# Changing a nanobody against an alkaline-shock protein

Target, a bacterial alkaline-shock protein: MENNNFGQVKISNDVIATIAGLAAIEVEGVGTTSTFTDKLLKNNGVKIQIEEDEVILDVMIIIDYGISIPDIAFKVQENVKNTVETMTGLKVSQVNIHVQGINFKKEKVDKAEAK

Starting nanobody, numbered sequentially along the chain: QVQLVESGGGPVEAGGSLRLSCAASGRTADIRMTAWFRQAPGKEREFLSVLFWRKGSTSIADSVKGRFTMSRDPAKITVYLQMNGLKPEDTAVYYCAALGPESLSGSDSDINRYDWGQGTQVTVSS

The two are predicted to dock like this:
């Protein structure tokens, strides 16, 4: 029984995990290249469990060079928790952050795009 | 307040294609993400895809992966849903929805903080 129905919309657990992954990469200093997304084939590197109406998320991220890991991990936890709770109405009890590596290409991609 | 207008729906034969558009206006700077949903008669709204505006990242629901793709035009604050290989079961009203950071200014009872468009009908005949 999926516990992700909050009235007028149906969002599966896999979709919630995918959205959590996108929320994670929204944070400045977390990898933003398509290479990061491509390497995390399932749910953008997020695993979801729901226990007794609480959501537990395990989030795999790549950090830009020169970024404080504790600072960025906290920002990712905050943004993921806020996004998932806002979208689903479910309570997020844990957002566990797993730093997989360092992304040196972040700086080069930003300069090349010239946005 | 963000206003969303879907367009591009209509009748189509099975196997055909449609491209839906969702144009945003109003306080568009508040939009963090735009998503596509659909609702068949008597069913709940079903998530199809999402785009995060800051980096252009997208995801597509497994049920339509390989047939539907999402894209954007950031200059027009517009997202698109390209639908290929349409089947009668794709018949539904298709909605776009936007979510911004201001969703929690009220009580927790405001958790349905999406700004919804009015929808566009897609009807796939066999």
């Amino acid at each position: 029984m999926e516990n992700n129905n909050f009235g007028q919309v149906k969002i599966s657990n896999d979709v919630i995990a995918t959205i959590a992954g996108l929320a994670a990469i929204e944070v400045e200093g977390v990898g933003t290249t398509s290479t990061f997304t491509d390497k995390l084939l399932k749910n953008n590197g997020v695993k979801i469990q729901i226990e007794e109406d609480e959501v537990i998320l395990d989030v795999m991220i790549i950090i830009d060079y020169g970024i404080s890991i504790p600072d960025i991990a906290f920002k990712v936890q905050e943004n993921v928790k806020n996004t998932v709770e806002t979208m689903t109405g479910l309570k997020v009890s844990q957002v566990n952050i797993h730093v997989q590596g360092i992304n040196f290409k972040k700086e080069k991609v930003d300069k090349a795009e010239a946005k | 307040q963000v206003q969303l207008v879907e367009s591009g729906g209509g009748p189509v034969e099975a196997g055909g294609s449609l491209r839906l558009s969702c144009a945003a206006s109003g306080r568009t700077a508040d939009i963090r993400m735009t998503a596509w949903f659909r609702q068949a008669p008597g069913k709940e709204r079903e998530f199809l895809s999402v785009l995060f505006w800051r980096k252009g990242s997208t995801s597509i629901a497994d049920s339509v992966k390989g047939r539907f793709t999402m894209s954007r035009d950031p200059a027009k604050i517009t997202v698109y849903l390209q639908m290929n290989g349409l089947k009668p079961e794709d018949t539904a009203v298709y909605y776009c929805a936007a979510l911004g950071p201001e969703s929690l200014s009220g009580s927790d009872s405001d958790i349905n903080r999406y700004d919804w468009g009015q929808g566009t009908q897609v009807t796939v005949s066999s």

All structures and effects of changes described here are computed predictions rather than measurements.

## CDR3 and CDR2

What happens when the binder receives D110G, I111L and Y114L? Asp110 has no steady contact, Ile111 grazes target Thr86, and Tyr114 rests on target Met87.

Predicted affinity rises, and this becomes the running best. In a shifted pose, Leu111 packs against target Phe6, Val9, Thr88 and Gly89 and forms a backbone hydrogen bond with Thr86. Leu114 covers target Thr86 and Met87, with Gly110 lying nearby. Leucines may fit this largely nonpolar patch better, and glycine may help the loop bend, but their contributions cannot be separated.

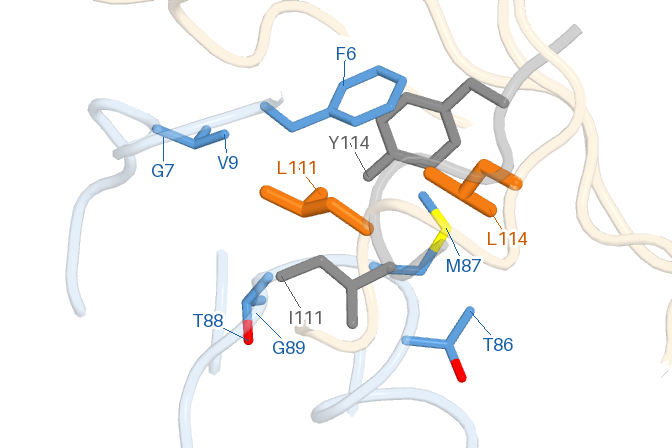
I111L and Y114L near target Phe6, Val9, Thr86 and Met87, with old side chains gray, new ones orange and target residues blue. Throughout, dashed lines are the polar contacts of just the one model drawn; some don't hold up in repeat predictions, and the text doesn't count them.

How do K55S, D108S and N112S fare? Lys55 hydrogen-bonds to the backbone of target Ile25, Asp108 has no steady partner, and Asn112 lies against target Phe6.

Predicted binding is essentially unchanged, so the running best stays. Ser55 only brushes target Leu22, and the other new serines make no lasting contact. The lost interactions may be minor, or offset by new packing of binder Phe52 on target Ile19.

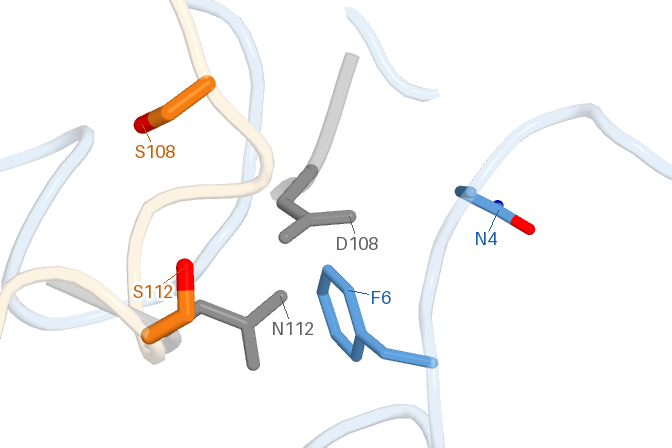
N112S and D108S with target Asn4 and Phe6.

What if N112S is paired with S57K? Ser57 lightly touches target Leu22, while Asn112 meets target Phe6.

Computed binding goes up, and both changes are kept. Lys57 reaches target Leu41, Ser112 packs on target Phe6, and binder Lys55 settles against target Ile25. Lysine's longer reach may help, though neither change is tested alone.

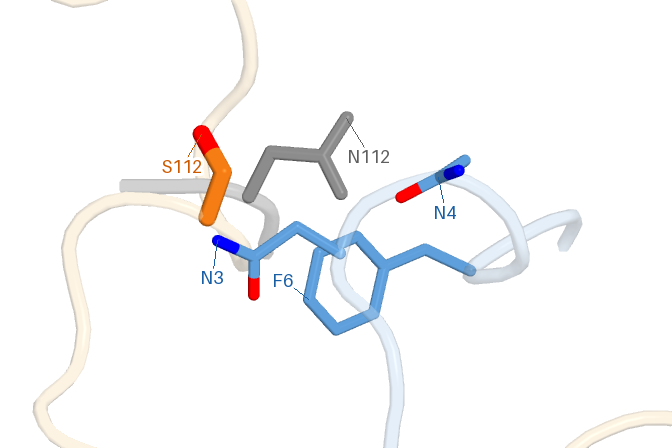
N112S beside target Asn3, Asn4 and Phe6.

What follows from S59G, S109T and R113I? Ser59 sits against target Thr18, Ser109 has no steady contact, and Arg113 skims target Thr86.

Predicted affinity falls sharply, and the changes are dropped. Thr109 reaches target Glu78 and Asn82, and Ile113 meets target Asn4, Asn5 and Phe6, but Gly59 hardly touches anything. The pose shifts, and binder Arg32 loses its hydrogen bond to target Thr83. The new contacts apparently cannot repay those displaced.

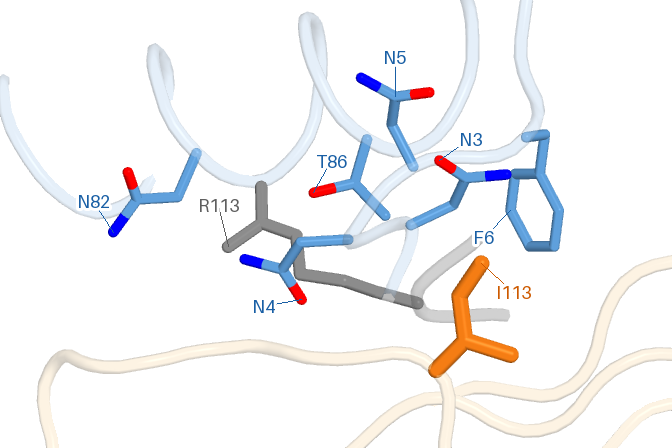
R113I with target Asn4, Asn5, Phe6 and Thr86.

## CDR1 and the neighboring loops

What do M33V, G100T and R113L do? Met33 packs against target Ile19, Leu22, Thr83 and Met87. Gly100 has no steady partner, and Arg113 grazes target Thr86.

The set is predicted to impair binding and is not kept. The nanobody docks differently, with Val33 on target Phe36, Leu113 just reaching target Thr18 and Leu40, and Thr100 making no steady contact. The contacts do not reveal which change moves it.

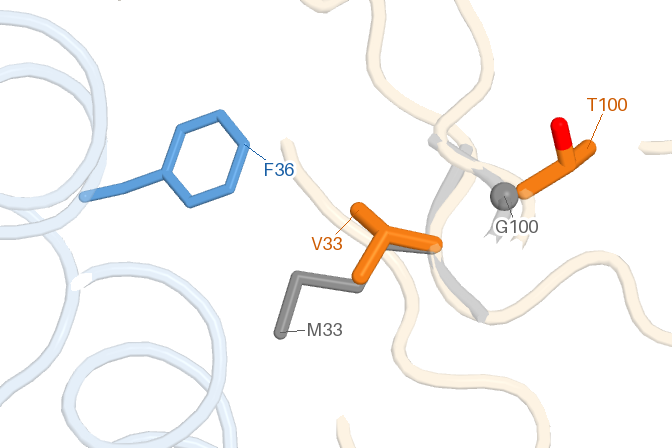
M33V and G100T with target Phe36, the old binder laid onto the new pose.

How does the design respond to R32K and L114D? Arg32 forms a salt bridge with target Glu26 and a hydrogen bond with Thr83. Leu114 lies on target Thr86 and Met87.

Predicted binding is greatly reduced, with no reliable pose, so the running best stands. Lysine keeps the charge but lacks arginine's broad hydrogen-bonding group, and aspartate would put a charge against methionine. Either could be responsible.

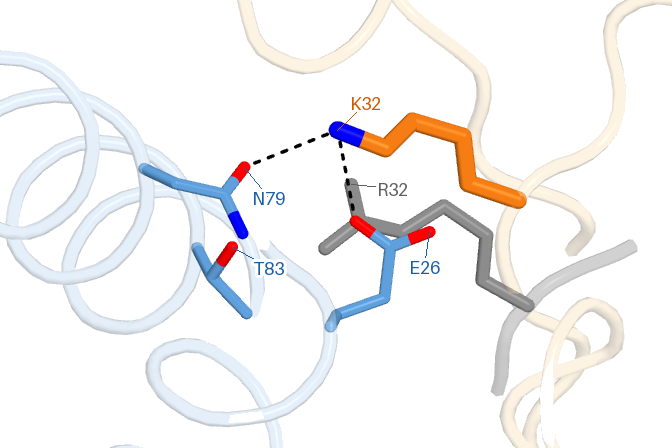
R32K with target Glu26, Asn79 and Thr83.

What about R32H, V50E and G110K? Arg32 holds target Glu26 and Thr83. Val50 lightly touches target Val15, Ile19 and Met87, and Gly110 skims target Glu85 and Thr86.

Computed binding goes down steeply, and the variant, which cannot be placed with confidence, is discarded. Histidine is shorter and mostly neutral, so it may lose the salt bridge. Glu50 would face nonpolar residues, and Lys110 might crowd the loop.

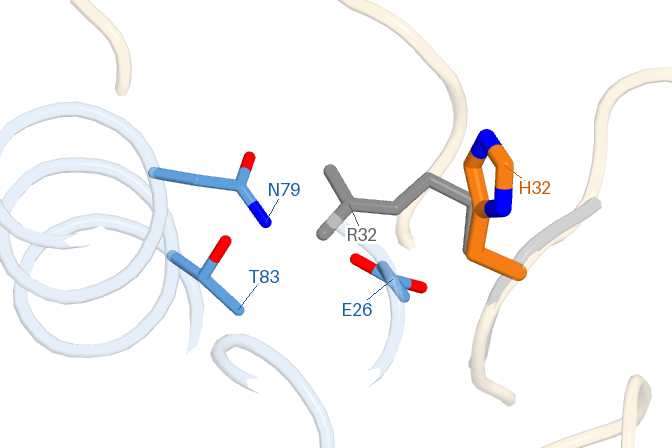
R32H with target Glu26, Asn79 and Thr83, the variant laid onto the earlier pose.

Where do M33A, S59T and S105P lead? Met33 contacts target Ile19, Leu22, Thr83 and Met87, Ser59 contacts target Thr18, and Ser105 has no steady partner.

Predicted affinity increases, making this the running best. Ala33 and Pro105 have no steady contacts, while Thr59 spans target Thr18 and Leu22. Binder Val50 now packs on target Met87 and binder Phe52 on target Thr83, although Lys57 leaves target Leu41. Alanine may let its neighbors close in, and threonine's methyl group may add packing, but neither effect is isolated.

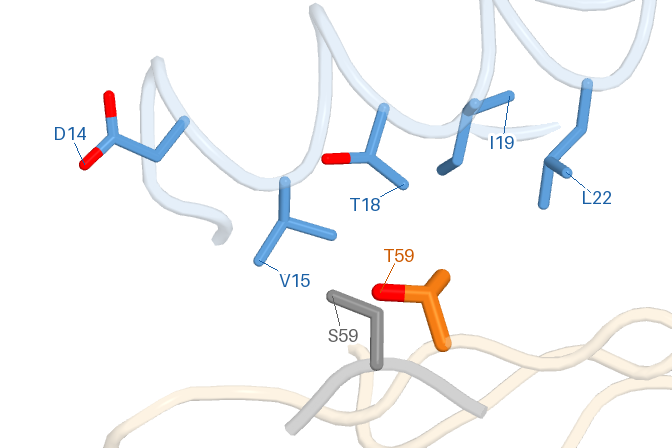
S59T with target Val15, Thr18, Ile19 and Leu22.

## CDR2 and the surrounding contacts

What is the effect of F52L with L99A? Phe52 packs against target Leu22, Glu26 and Thr83, and Leu99 against target Thr86.

Predicted affinity decreases greatly, and the pair is rejected. Leu52 still meets target Leu22 and Glu26 but misses Thr83, while Ala99 only brushes target Thr86 and Met87. The smaller side chains probably leave the interface underfilled.

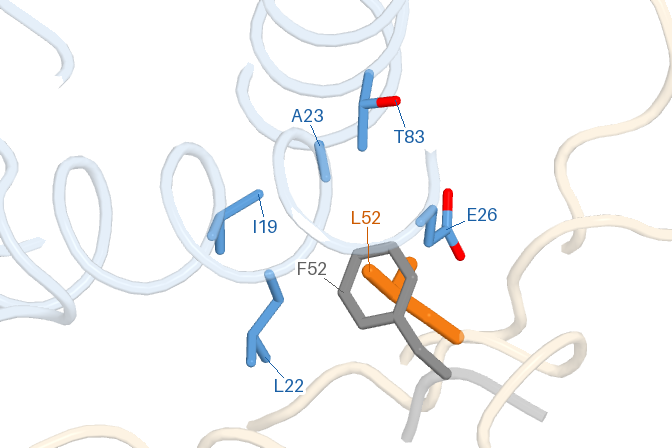
F52L among target Ile19, Leu22, Glu26 and Thr83.

And if F52L comes with R32P? Phe52 has the same partners, and Arg32 now bonds to target Glu26, Asn79, Asn82 and Thr83.

This pair is predicted to impair binding severely and is dropped, with no trustworthy pose emerging. Proline can supply neither the salt bridge nor the hydrogen bonds, which plausibly compounds the loss of the aromatic ring.

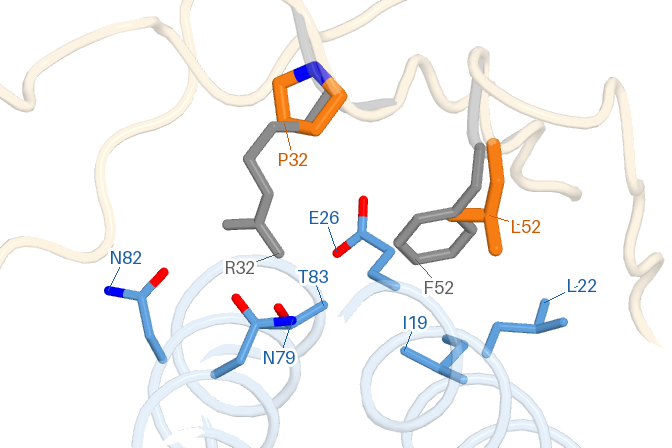
F52L and R32P with target Leu22, Glu26, Asn79 and Thr83, the variant laid onto the earlier pose.

How do F52Y, T58S and L114I compare with the running best? Phe52 lies on target Leu22, Glu26 and Thr83, Thr58 grazes target Leu22, and Leu114 covers target Thr86 and Met87.

Predicted affinity falls a long way, the pose is uncertain, and nothing is kept. Though the changes are chemically modest, tyrosine's hydroxyl may lack room, or isoleucine's branch near the backbone may fit poorly.

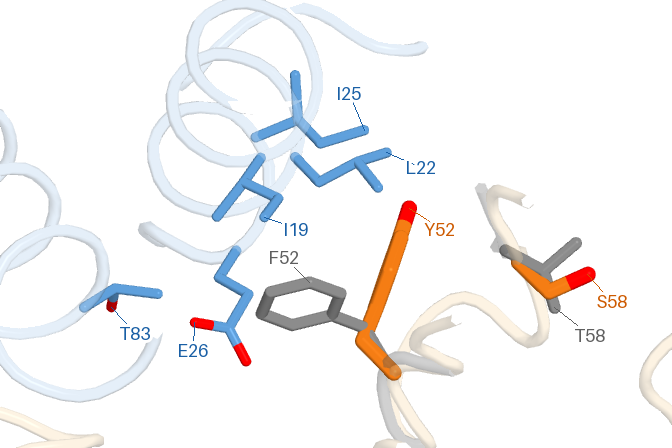
F52Y and T58S with target Leu22, Glu26 and Thr83, the variant laid onto the earlier pose.

What comes of K55S, P105R and R113S? Lys55 packs on target Ile25 and hydrogen-bonds to its backbone and to target Thr32. Pro105 has no steady contact, and Arg113 skims target Asn82 and Thr86.

Computed binding holds about level, leaving the running best in place. Ser55 and Ser113 touch the target only faintly, Arg105 finds no partner, and binder Lys57 regains target Leu41. Lys55's hydrogen bonds seem dispensable, perhaps because water can replace them.

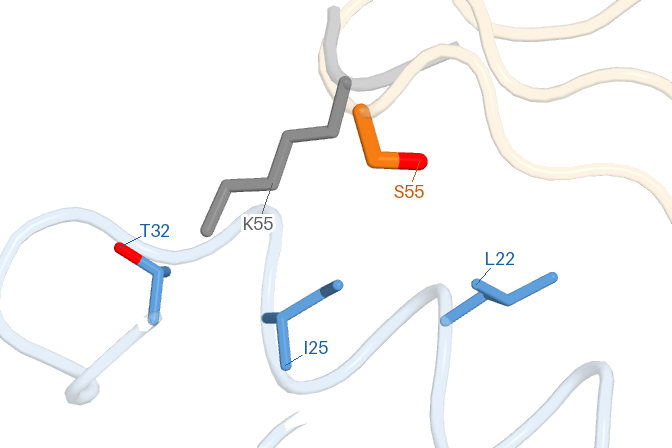
K55S with target Leu22, Ile25 and Thr32.

What if F52Y joins G110D and L114V? Phe52 meets target Leu22, Glu26 and Thr83, Gly110 brushes target Glu85, Thr86 and Gly89, and Leu114 rests on target Thr86 and Met87.

Predicted binding is much reduced, with no dependable pose, and the changes are set aside. Asp110 could repel target Glu85. Tyr52 again accompanies a beta-branched residue at binder position 114, so their effects remain entangled.

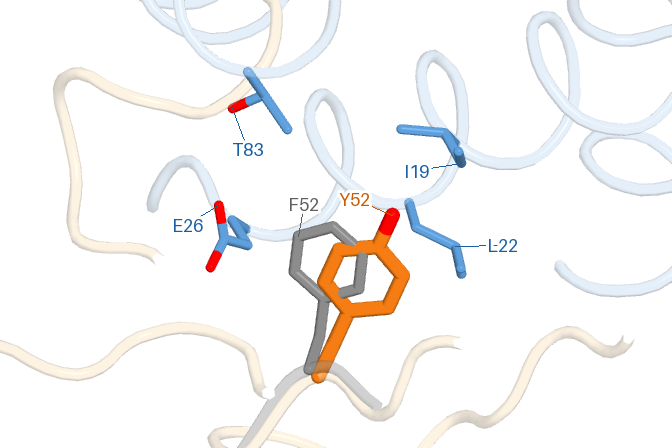
F52Y with target Ile19, Leu22, Glu26 and Thr83, the variant laid onto the earlier pose.

## Across the three loops

What do S103V and L111F bring? Ser103 has no steady contact. Leu111 nestles among target Phe6, Met87, Thr88 and Gly89, with a backbone hydrogen bond to Thr86.

Computed binding goes down heavily, no convincing pose forms, and the running best stays. Phenylalanine may be too bulky for this niche, although valine could also distort the loop.

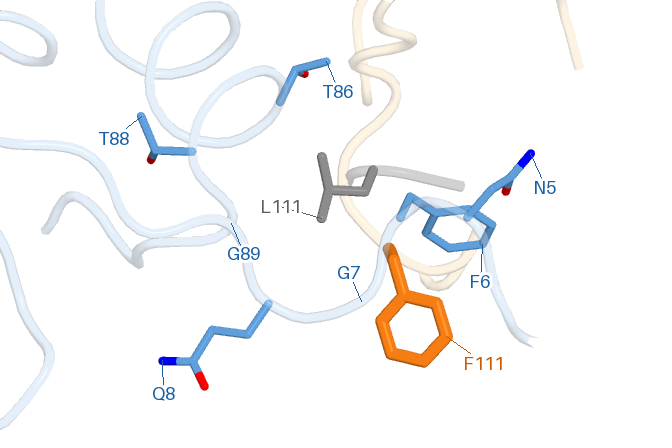
L111F with target Phe6, Thr86, Thr88 and Gly89.

How do A33V, K55A and G56D fare? Ala33 and Gly56 have no steady contacts, while Lys55 engages target Ile25 and Thr32.

Predicted affinity stays about the same, and the changes are not adopted. Val33 reaches target Met87, Ala55 grazes target Ile25, and Asp56 has no partner. Valine appears tolerable at binder position 33 here, so it may not explain the earlier redocking.

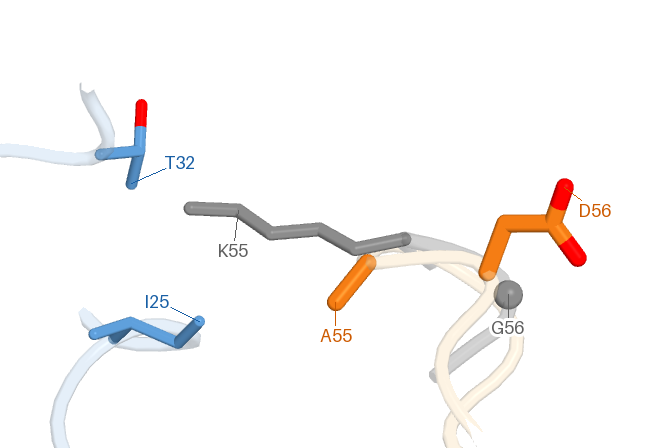
K55A and G56D with target Ile25 and Thr32.

## The complex as a whole

The overall best carries M33A, S57K, S59T, S105P, D110G, I111L, N112S and Y114L, and its predicted binding is greatly improved over the start.

Its sequence: QVQLVESGGGPVEAGGSLRLSCAASGRTADIRATAWFRQAPGKEREFLSVLFWRKGKTTIADSVKGRFTMSRDPAKITVYLQMNGLKPEDTAVYYCAALGPESLPGSDSGLSRLDWGQGTQVTVSS

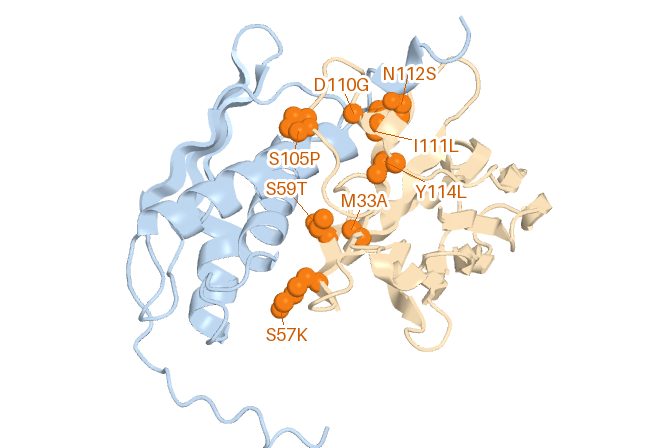
The final complex, with the target pale blue, the binder pale orange and side chains that differ from the start as orange spheres.

The predictions favor close nonpolar packing alongside a polar anchor. Binder Arg32 supplies that anchor, reaching target Glu26, Asn79, Asn82 and Thr83. Phenylalanine at binder position 52 suits target Leu22, Glu26 and Thr83, with Thr59 covering target Thr18 and Leu22. Leucines at binder positions 99, 111 and 114, with glycine at 110, suit the patch around target Phe6, Thr86 and Met87. Framework Arg45 and Phe47, never changed, add backbone hydrogen bonds to target Lys10.

Binder position 33 can be small, and positions 55 and 105 appear permissive. The predictions argue against replacing Arg32 or Phe52, shrinking Leu99, enlarging Leu111, putting beta-branched residues at 114, or placing acids against the target's nonpolar surface. Because the changes always come in groups, each of these preferences is an inference.